# Nanobody mutations against a YdhG-like protein

Target, a YdhG-like domain-containing protein from Bacteroidota: MNNQVTEYIENAPIEQKEMMKIIRELIHQNVPNLIEEFKWNRPVFKTTKDFAYFQVNKNYLTLGFSMDIDKIIDPKNKLEGTGKTMRHIKLKHTTEIDRTELKTWFLAITNN

Starting nanobody, numbered sequentially: QVQLVETGGGLVQPGGSLRLSCAASGFTFILYIMGWARQVPGKGLEWVSYINGDGEARYQDSVKGRFTISRDNAKSTVYLQMNSLKPEDTAVYYCATFDVDLDGEAEIDSWGQGTQVTVSS

Modelled complex:
Amino acid sequence: MNNQVTEYIENAPIEQKEMMKIIRELIHQNVPNLIEEFKWNRPVFKTTKDFAYFQVNKNYLTLGFSMDIDKIIDPKNKLEGTGKTMRHIKLKHTTEIDRTELKTWFLAITNN
Amino acid sequence: QVQLVETGGGLVQPGGSLRLSCAASGFTFILYIMGWARQVPGKGLEWVSYINGDGEARYQDSVKGRFTISRDNAKSTVYLQMNSLKPEDTAVYYCATFDVDLDGEAEIDSWGQGTQVTVSS
């Protein structure tokens, strides 16, 4: 657990703090050899390269995906972004977190 | 409630300088990527510069070397020093918060009412 990541999460607004705690735990449970980094003043999650990040915004949390995003199966079209290498979702409330879906996405993009 | 209030705009001759200030309130300032966007007449809104809570900054190519962004976290204030101004810099300048991906591509999250900068001989 990276202390800068913990501090970022603990200083966030309550709904975003709770969402980041849930997703951080989900990543640790499902991604072996995970490294937490703090890049550009926000949390980044890495294996062979950076695969996910958090960004606190006014009324939502951005969860970004930055590795092998073509492996994500997204039938509900939740992913936003138009580049080749990155996608993201915007989460306003903890009830929007689909743990099974995110587990599947994290496994896919980290080759597990 | 997020509030961003810009000051410091005005009319200036080419080659001149202006310093924009933005007072921010309603959020934990240091967590947010702050910066400036501008709307050039007849064009869409474009980001100009942004700066993270640690003071690391990025600039659009067209302003590199002429503009300097800074922030004072104790005062919840962000600044844009604009030097060597050109007629092409004429725009409404907005203080903003930014959602930035790992490649540095930025979306504007929240913005103020803007301040007019006019560069004219």

All structures and effects on binding described here come from computation, not experiment.

## Variant 1

Q: Binder I30 in CDR1 hydrogen-bonds through its backbone to target N41. What does I30→Y do?

A: Predicted stability is essentially unchanged. Tyrosine keeps that bond and also packs against and hydrogen-bonds to target N11, without evident benefit. The starting design remains the current lead.

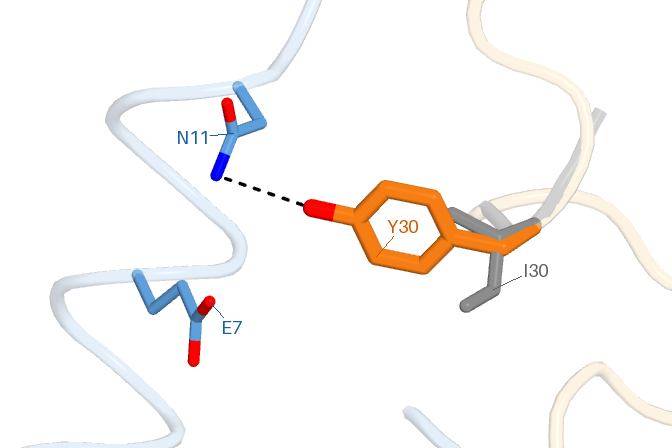
I30→Y beside target E7 and N11, with the old side chain gray, the new one orange and target residues blue. Dashes in these pictures mark polar contacts in a single prediction; the description keeps to bonds found in a majority of the models.

## Variant 2

Q: Binder A57 in CDR2 only grazes target W40. What about A57→K?

A: It is predicted to destabilize the complex and is dropped. Lysine also grazes W40, which gains a hydrogen bond from binder E56, so the contacts do not explain the loss.

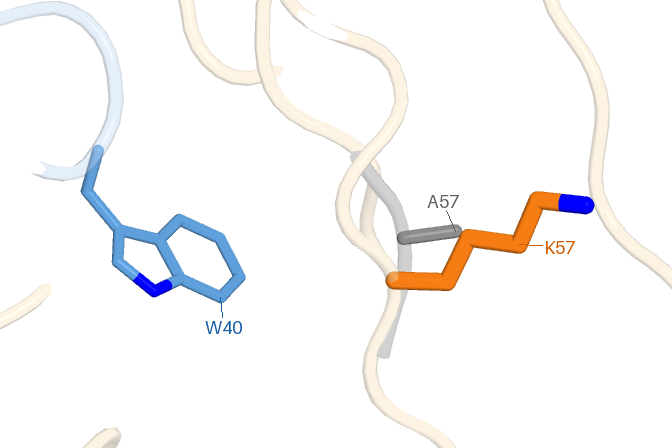
A57→K with target W40.

## Variant 3

Q: Binder Y32 in CDR1 rests against target V56 and N57 and hydrogen-bonds to the N57 backbone. How does Y32→D fare?

A: The predicted destabilization is large, and the lead stands. No reliable pose emerges. A short, charged side chain probably cannot replace the ring's packing.

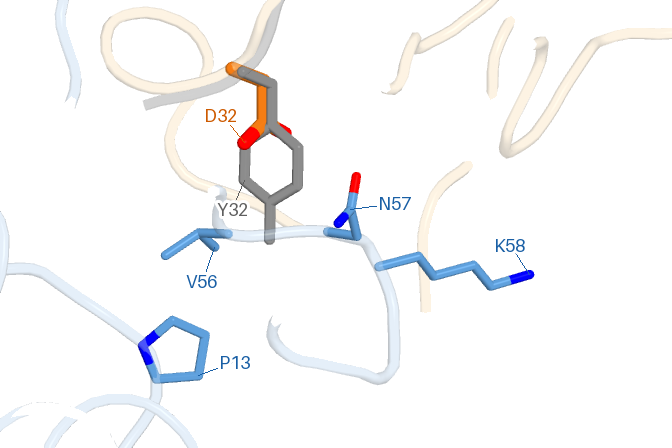
Y32→D laid onto the earlier pose, with target P13, V56, N57 and K58.

## Variant 4

Q: Binder D54 in CDR2 lies against target N41. What follows from D54→N?

A: Predicted stability stays about level, so the lead is retained. Asparagine keeps the contact, suggesting that the charge matters little here.

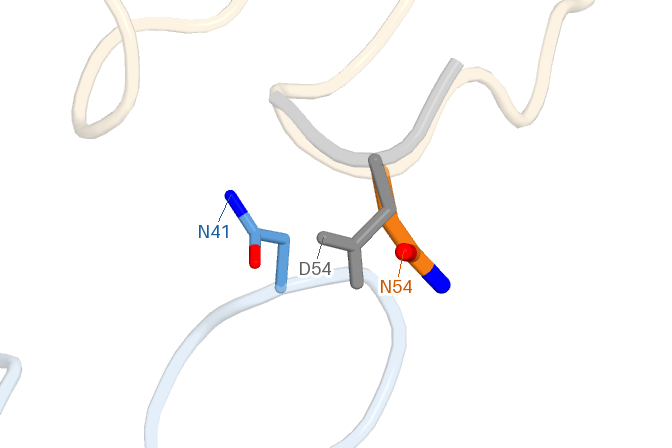
D54→N with target N41.

## Variant 5

Q: Binder D109 in CDR3 contacts target N57 and hydrogen-bonds to the backbone of target K58. What does D109→I do?

A: It is predicted to destabilize the complex greatly and is discarded. The pose becomes uncertain, plausibly because isoleucine's side chain cannot hydrogen-bond.

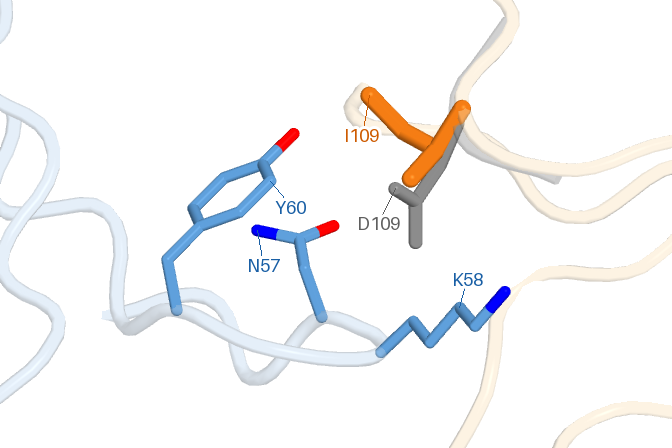
D109→I laid onto the earlier pose, with target N57, K58 and Y60.

## Variant 6

Q: Binder G53 in CDR2 brushes target N41, while binder D99 in CDR3 hydrogen-bonds to target N57, Y60 and T62. What about G53→S/D99→E?

A: The pair is predicted to destabilize the complex severely and is not kept. No dependable pose is found. Glutamate may overshoot aspartate's partners, or serine may crowd CDR2.

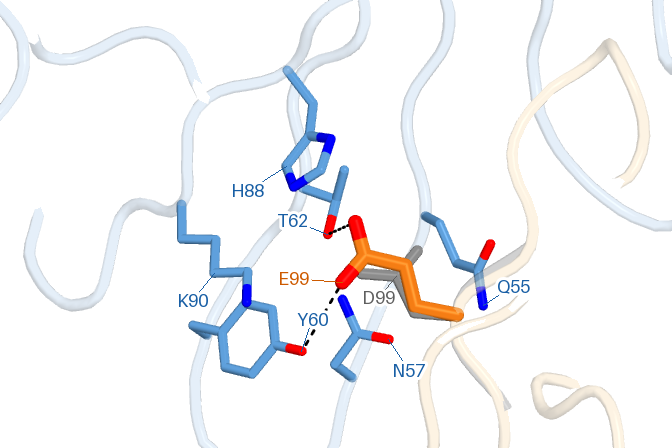
D99→E with target Q55, N57, Y60, T62, H88 and K90.

## Variant 7

Q: Binder E56 in CDR2 lies against target W40, and binder D109 meets target N57 and K58. How does E56→M/D109→N fare?

A: Destabilization is predicted, so the lead stays. With the pose uncertain and both acidic groups removed together, neither mutation can be singled out.

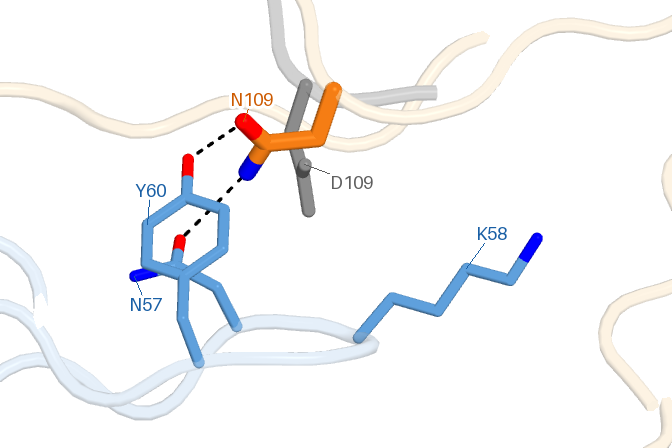
D109→N with target N57, K58 and Y60.

## Variant 8

Q: Binder I30 bonds to target N41 through its backbone, and neighboring L31 packs against target helix residues Y8 and N11. What follows from I30→Y/L31→Y?

A: The pair is predicted to stabilize the complex and becomes the current lead. Binder Y31 extends the packing to target F38, while binder Y30 and the backbones of G53 and D54 hydrogen-bond to target N41. Since I30→Y alone was neutral, the larger ring at 31 probably matters, though it may need Y30.

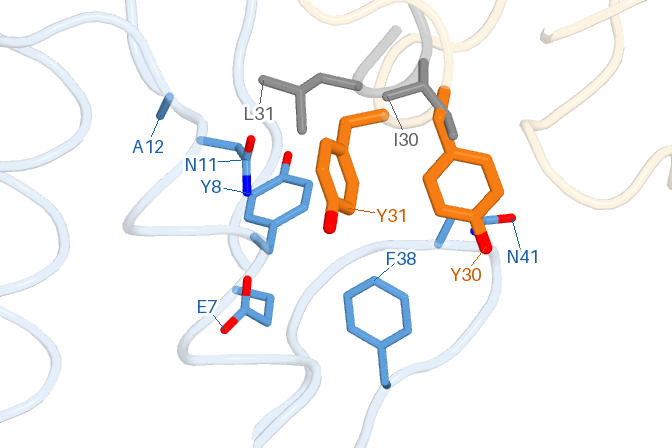
I30→Y/L31→Y with target E7, Y8, N11, A12, F38 and N41.

## Variant 9

Q: Binder I33 in CDR1 and R58 in CDR2 both lean on target W40. What does I33→L/R58→L do?

A: The complex is predicted to be destabilized, and both mutations are dropped. Binder L33 still reaches W40, but L58 has no lasting target contact. Binder D101 trades its backbone bond to target R42 for bonds to target Y53 and H88. Thinner coverage of W40 or this CDR3 rearrangement could be responsible.

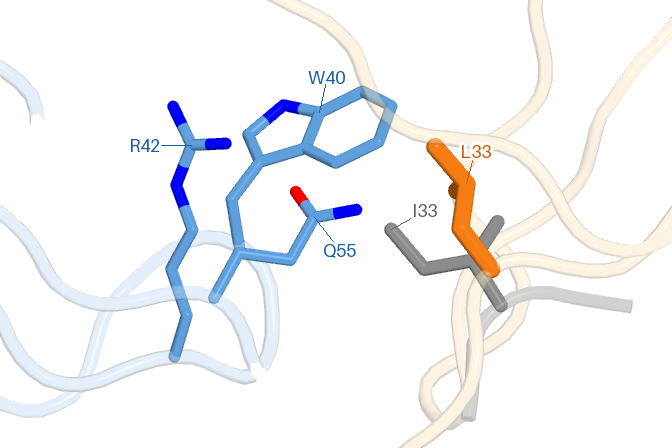
I33→L with target W40, R42 and Q55.

## Variant 10

Q: Binder D109 still contacts target N57 and the K58 backbone. What about D109→S?

A: This mutation is predicted to stabilize the complex and joins the lead. Serine hydrogen-bonds to target N57 and Y60. A compact hydroxyl seems to suit this polar loop.

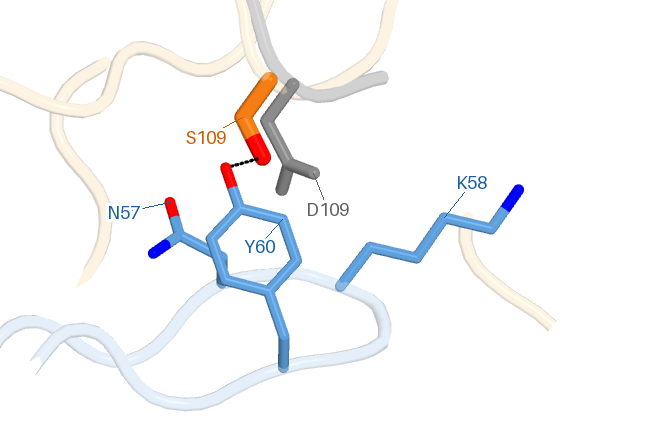
D109→S with target N57, K58 and Y60.

## Variant 11

Q: Binder D54 now hydrogen-bonds to target N41 through both backbone and side chain. How does D54→S fare?

A: It is predicted to destabilize the complex and is set aside. Serine scarcely reaches N41, and binder N52 and G53 also lose their bonds to it. Given that asparagine was tolerated earlier, reach probably matters more than charge.

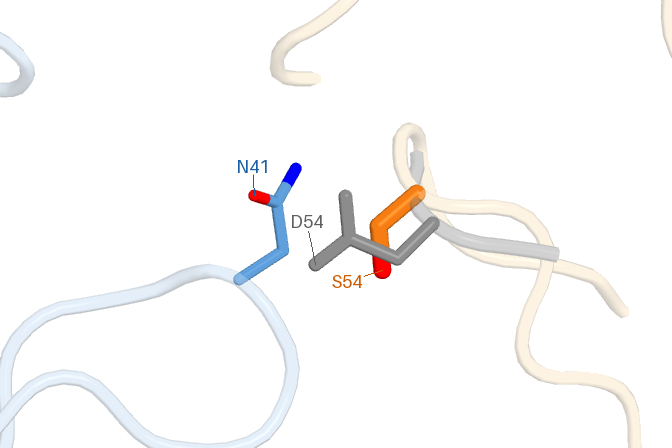
D54→S with target N41.

## Variant 12

Q: The backbone of binder G53 hydrogen-bonds to target N41. What follows from G53→F?

A: Strong destabilization is predicted, and glycine stays. No trustworthy pose results. The ring may not fit, or the loop may need glycine's flexibility.

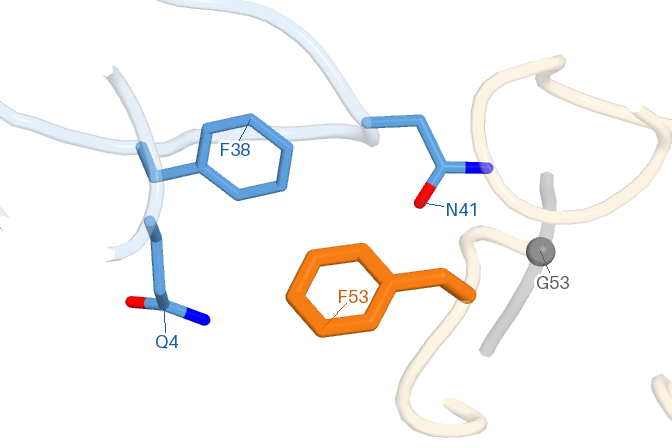
G53→F with target Q4, F38 and N41.

## Variant 13

Q: Binder Y31 packs against target E7, Y8, N11 and F38, and binder E56 touches and hydrogen-bonds to target W40. What does Y31→F/E56→G do?

A: Together they are predicted to destabilize the complex sharply, leaving the lead unchanged. Binder F31 exchanges target E7 and F38 for A12 and V56, glycine hardly meets W40, and CDR2 loses hydrogen bonds to target N41. Either mutation could account for the loss.

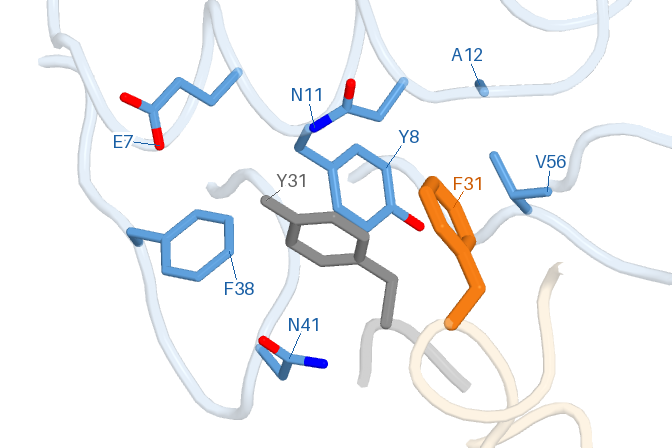
Y31→F with target E7, Y8, N11, A12, F38, N41 and V56.

## Variant 14

Q: Binder Y32 packs against target V56 and N57. What about Y32→I?

A: Predicted to stabilize the complex, this variant becomes the lead. Isoleucine packs against target N57 and K58, binder F27 reaches K58 too, and binder Y31 hydrogen-bonds to the backbones of target Y8 and A12. Unlike aspartate, isoleucine offers nonpolar packing, and its smaller size may let CDR1 settle better, despite some lost CDR2 bonds to target N41.

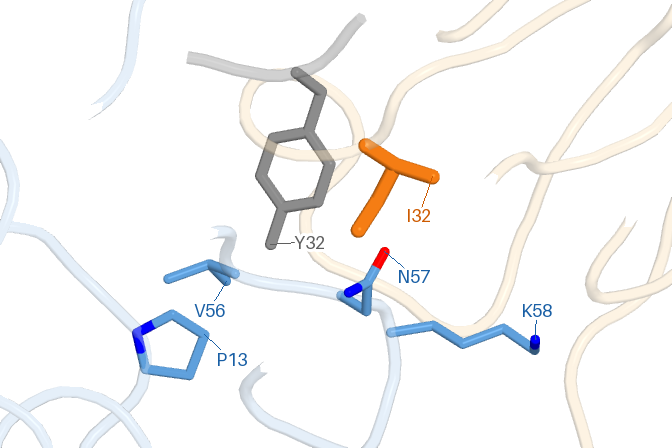
Y32→I with target P13, V56, N57 and K58.

## Variant 15

Q: Binder S109 now hydrogen-bonds to target K58 and Y60. How does S109→M fare?

A: A large predicted destabilization keeps serine in place. Methionine only skims target Y60 and K90, and binder D99 loses its bonds to target N57 and Y60. A bulky nonpolar group here apparently disrupts the surrounding polar network.

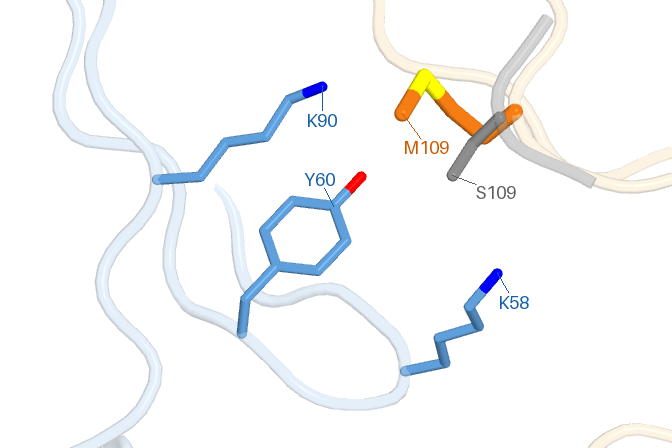
S109→M with target K58, Y60 and K90.

## Variant 16

Q: Binder Y50 in CDR2 rests on target W40. Binder D99 hydrogen-bonds to target N57, Y60 and T62 and forms a salt bridge with target K90. What follows from Y50→N/D99→V?

A: The variant is predicted to destabilize the complex greatly and is dropped. Its pose is unresolved. Losing the ring, the carboxylate or both could explain this.

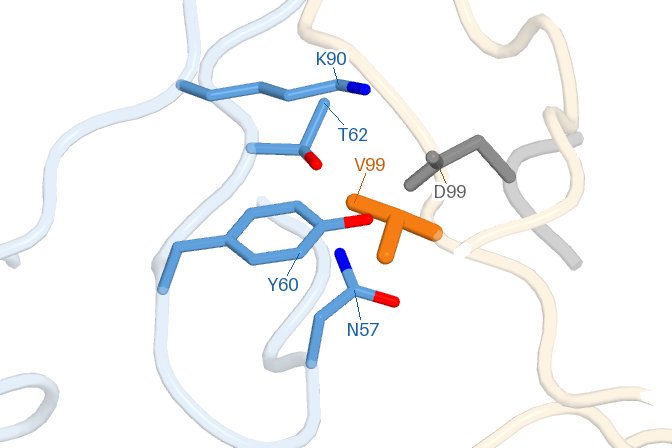
D99→V laid onto the earlier pose, with target N57, Y60, T62 and K90.

## Variant 17

Q: Binder I33 packs against target W40 and Q55, and binder L102 in CDR3 against target Y53 and M86. What does I33→H/L102→E do?

A: Severe destabilization is predicted, and the lead holds. No reliable pose is found. Both mutations put polar groups into largely nonpolar contacts, a likely cost that cannot be divided between them.

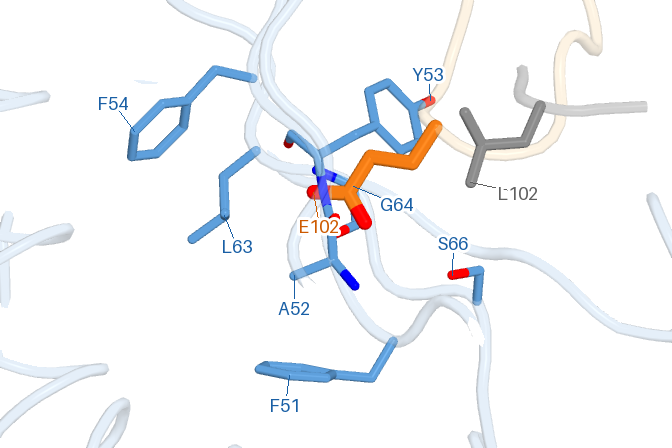
L102→E laid onto the earlier pose, with target F51, A52, Y53, F54, L63, G64 and S66.

## What the predictions favor

The best design is variant 14, carrying I30→Y/L31→Y/Y32→I/D109→S. It has a confidently modelled interface and is predicted to form a far more stable complex than the starting nanobody.

Final sequence: QVQLVETGGGLVQPGGSLRLSCAASGFTFYYIIMGWARQVPGKGLEWVSYINGDGEARYQDSVKGRFTISRDNAKSTVYLQMNSLKPEDTAVYYCATFDVDLDGEAEISSWGQGTQVTVSS

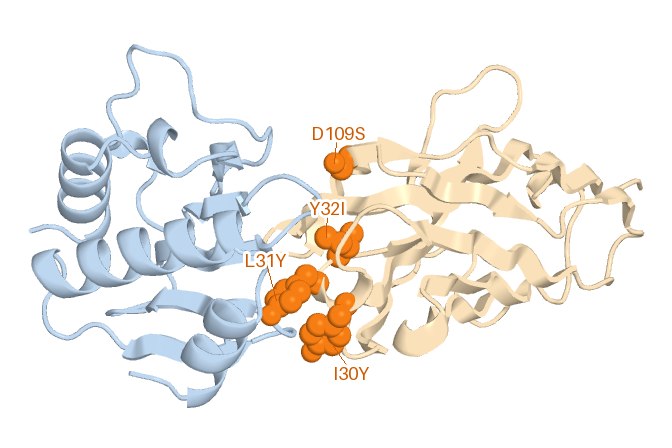
The final complex, with the target pale blue, the binder pale orange and the mutated side chains as orange spheres.

In CDR1, the predictions favor tyrosine at binder position 31 against target Y8, N11 and A12, introduced alongside Y30. They prefer isoleucine to tyrosine at 32, beside target N57 and K58. The polar patch around target N57, K58, Y60, T62 and K90 is served by binder D99 and a small hydrogen-bonding residue at 109, with serine the best tried. Near target N41, they favor binder G53 and aspartate or asparagine at 54.

Binder I33, Y50 and E56 cover target W40, and binder L102 packs against target Y53 and M86. These residues and D99 look worth keeping, although they were mutated only in pairs.

The predictions argue against aspartate at binder position 32, a bulky ring at 53, serine at 54, lysine at 57, and large nonpolar side chains at 109.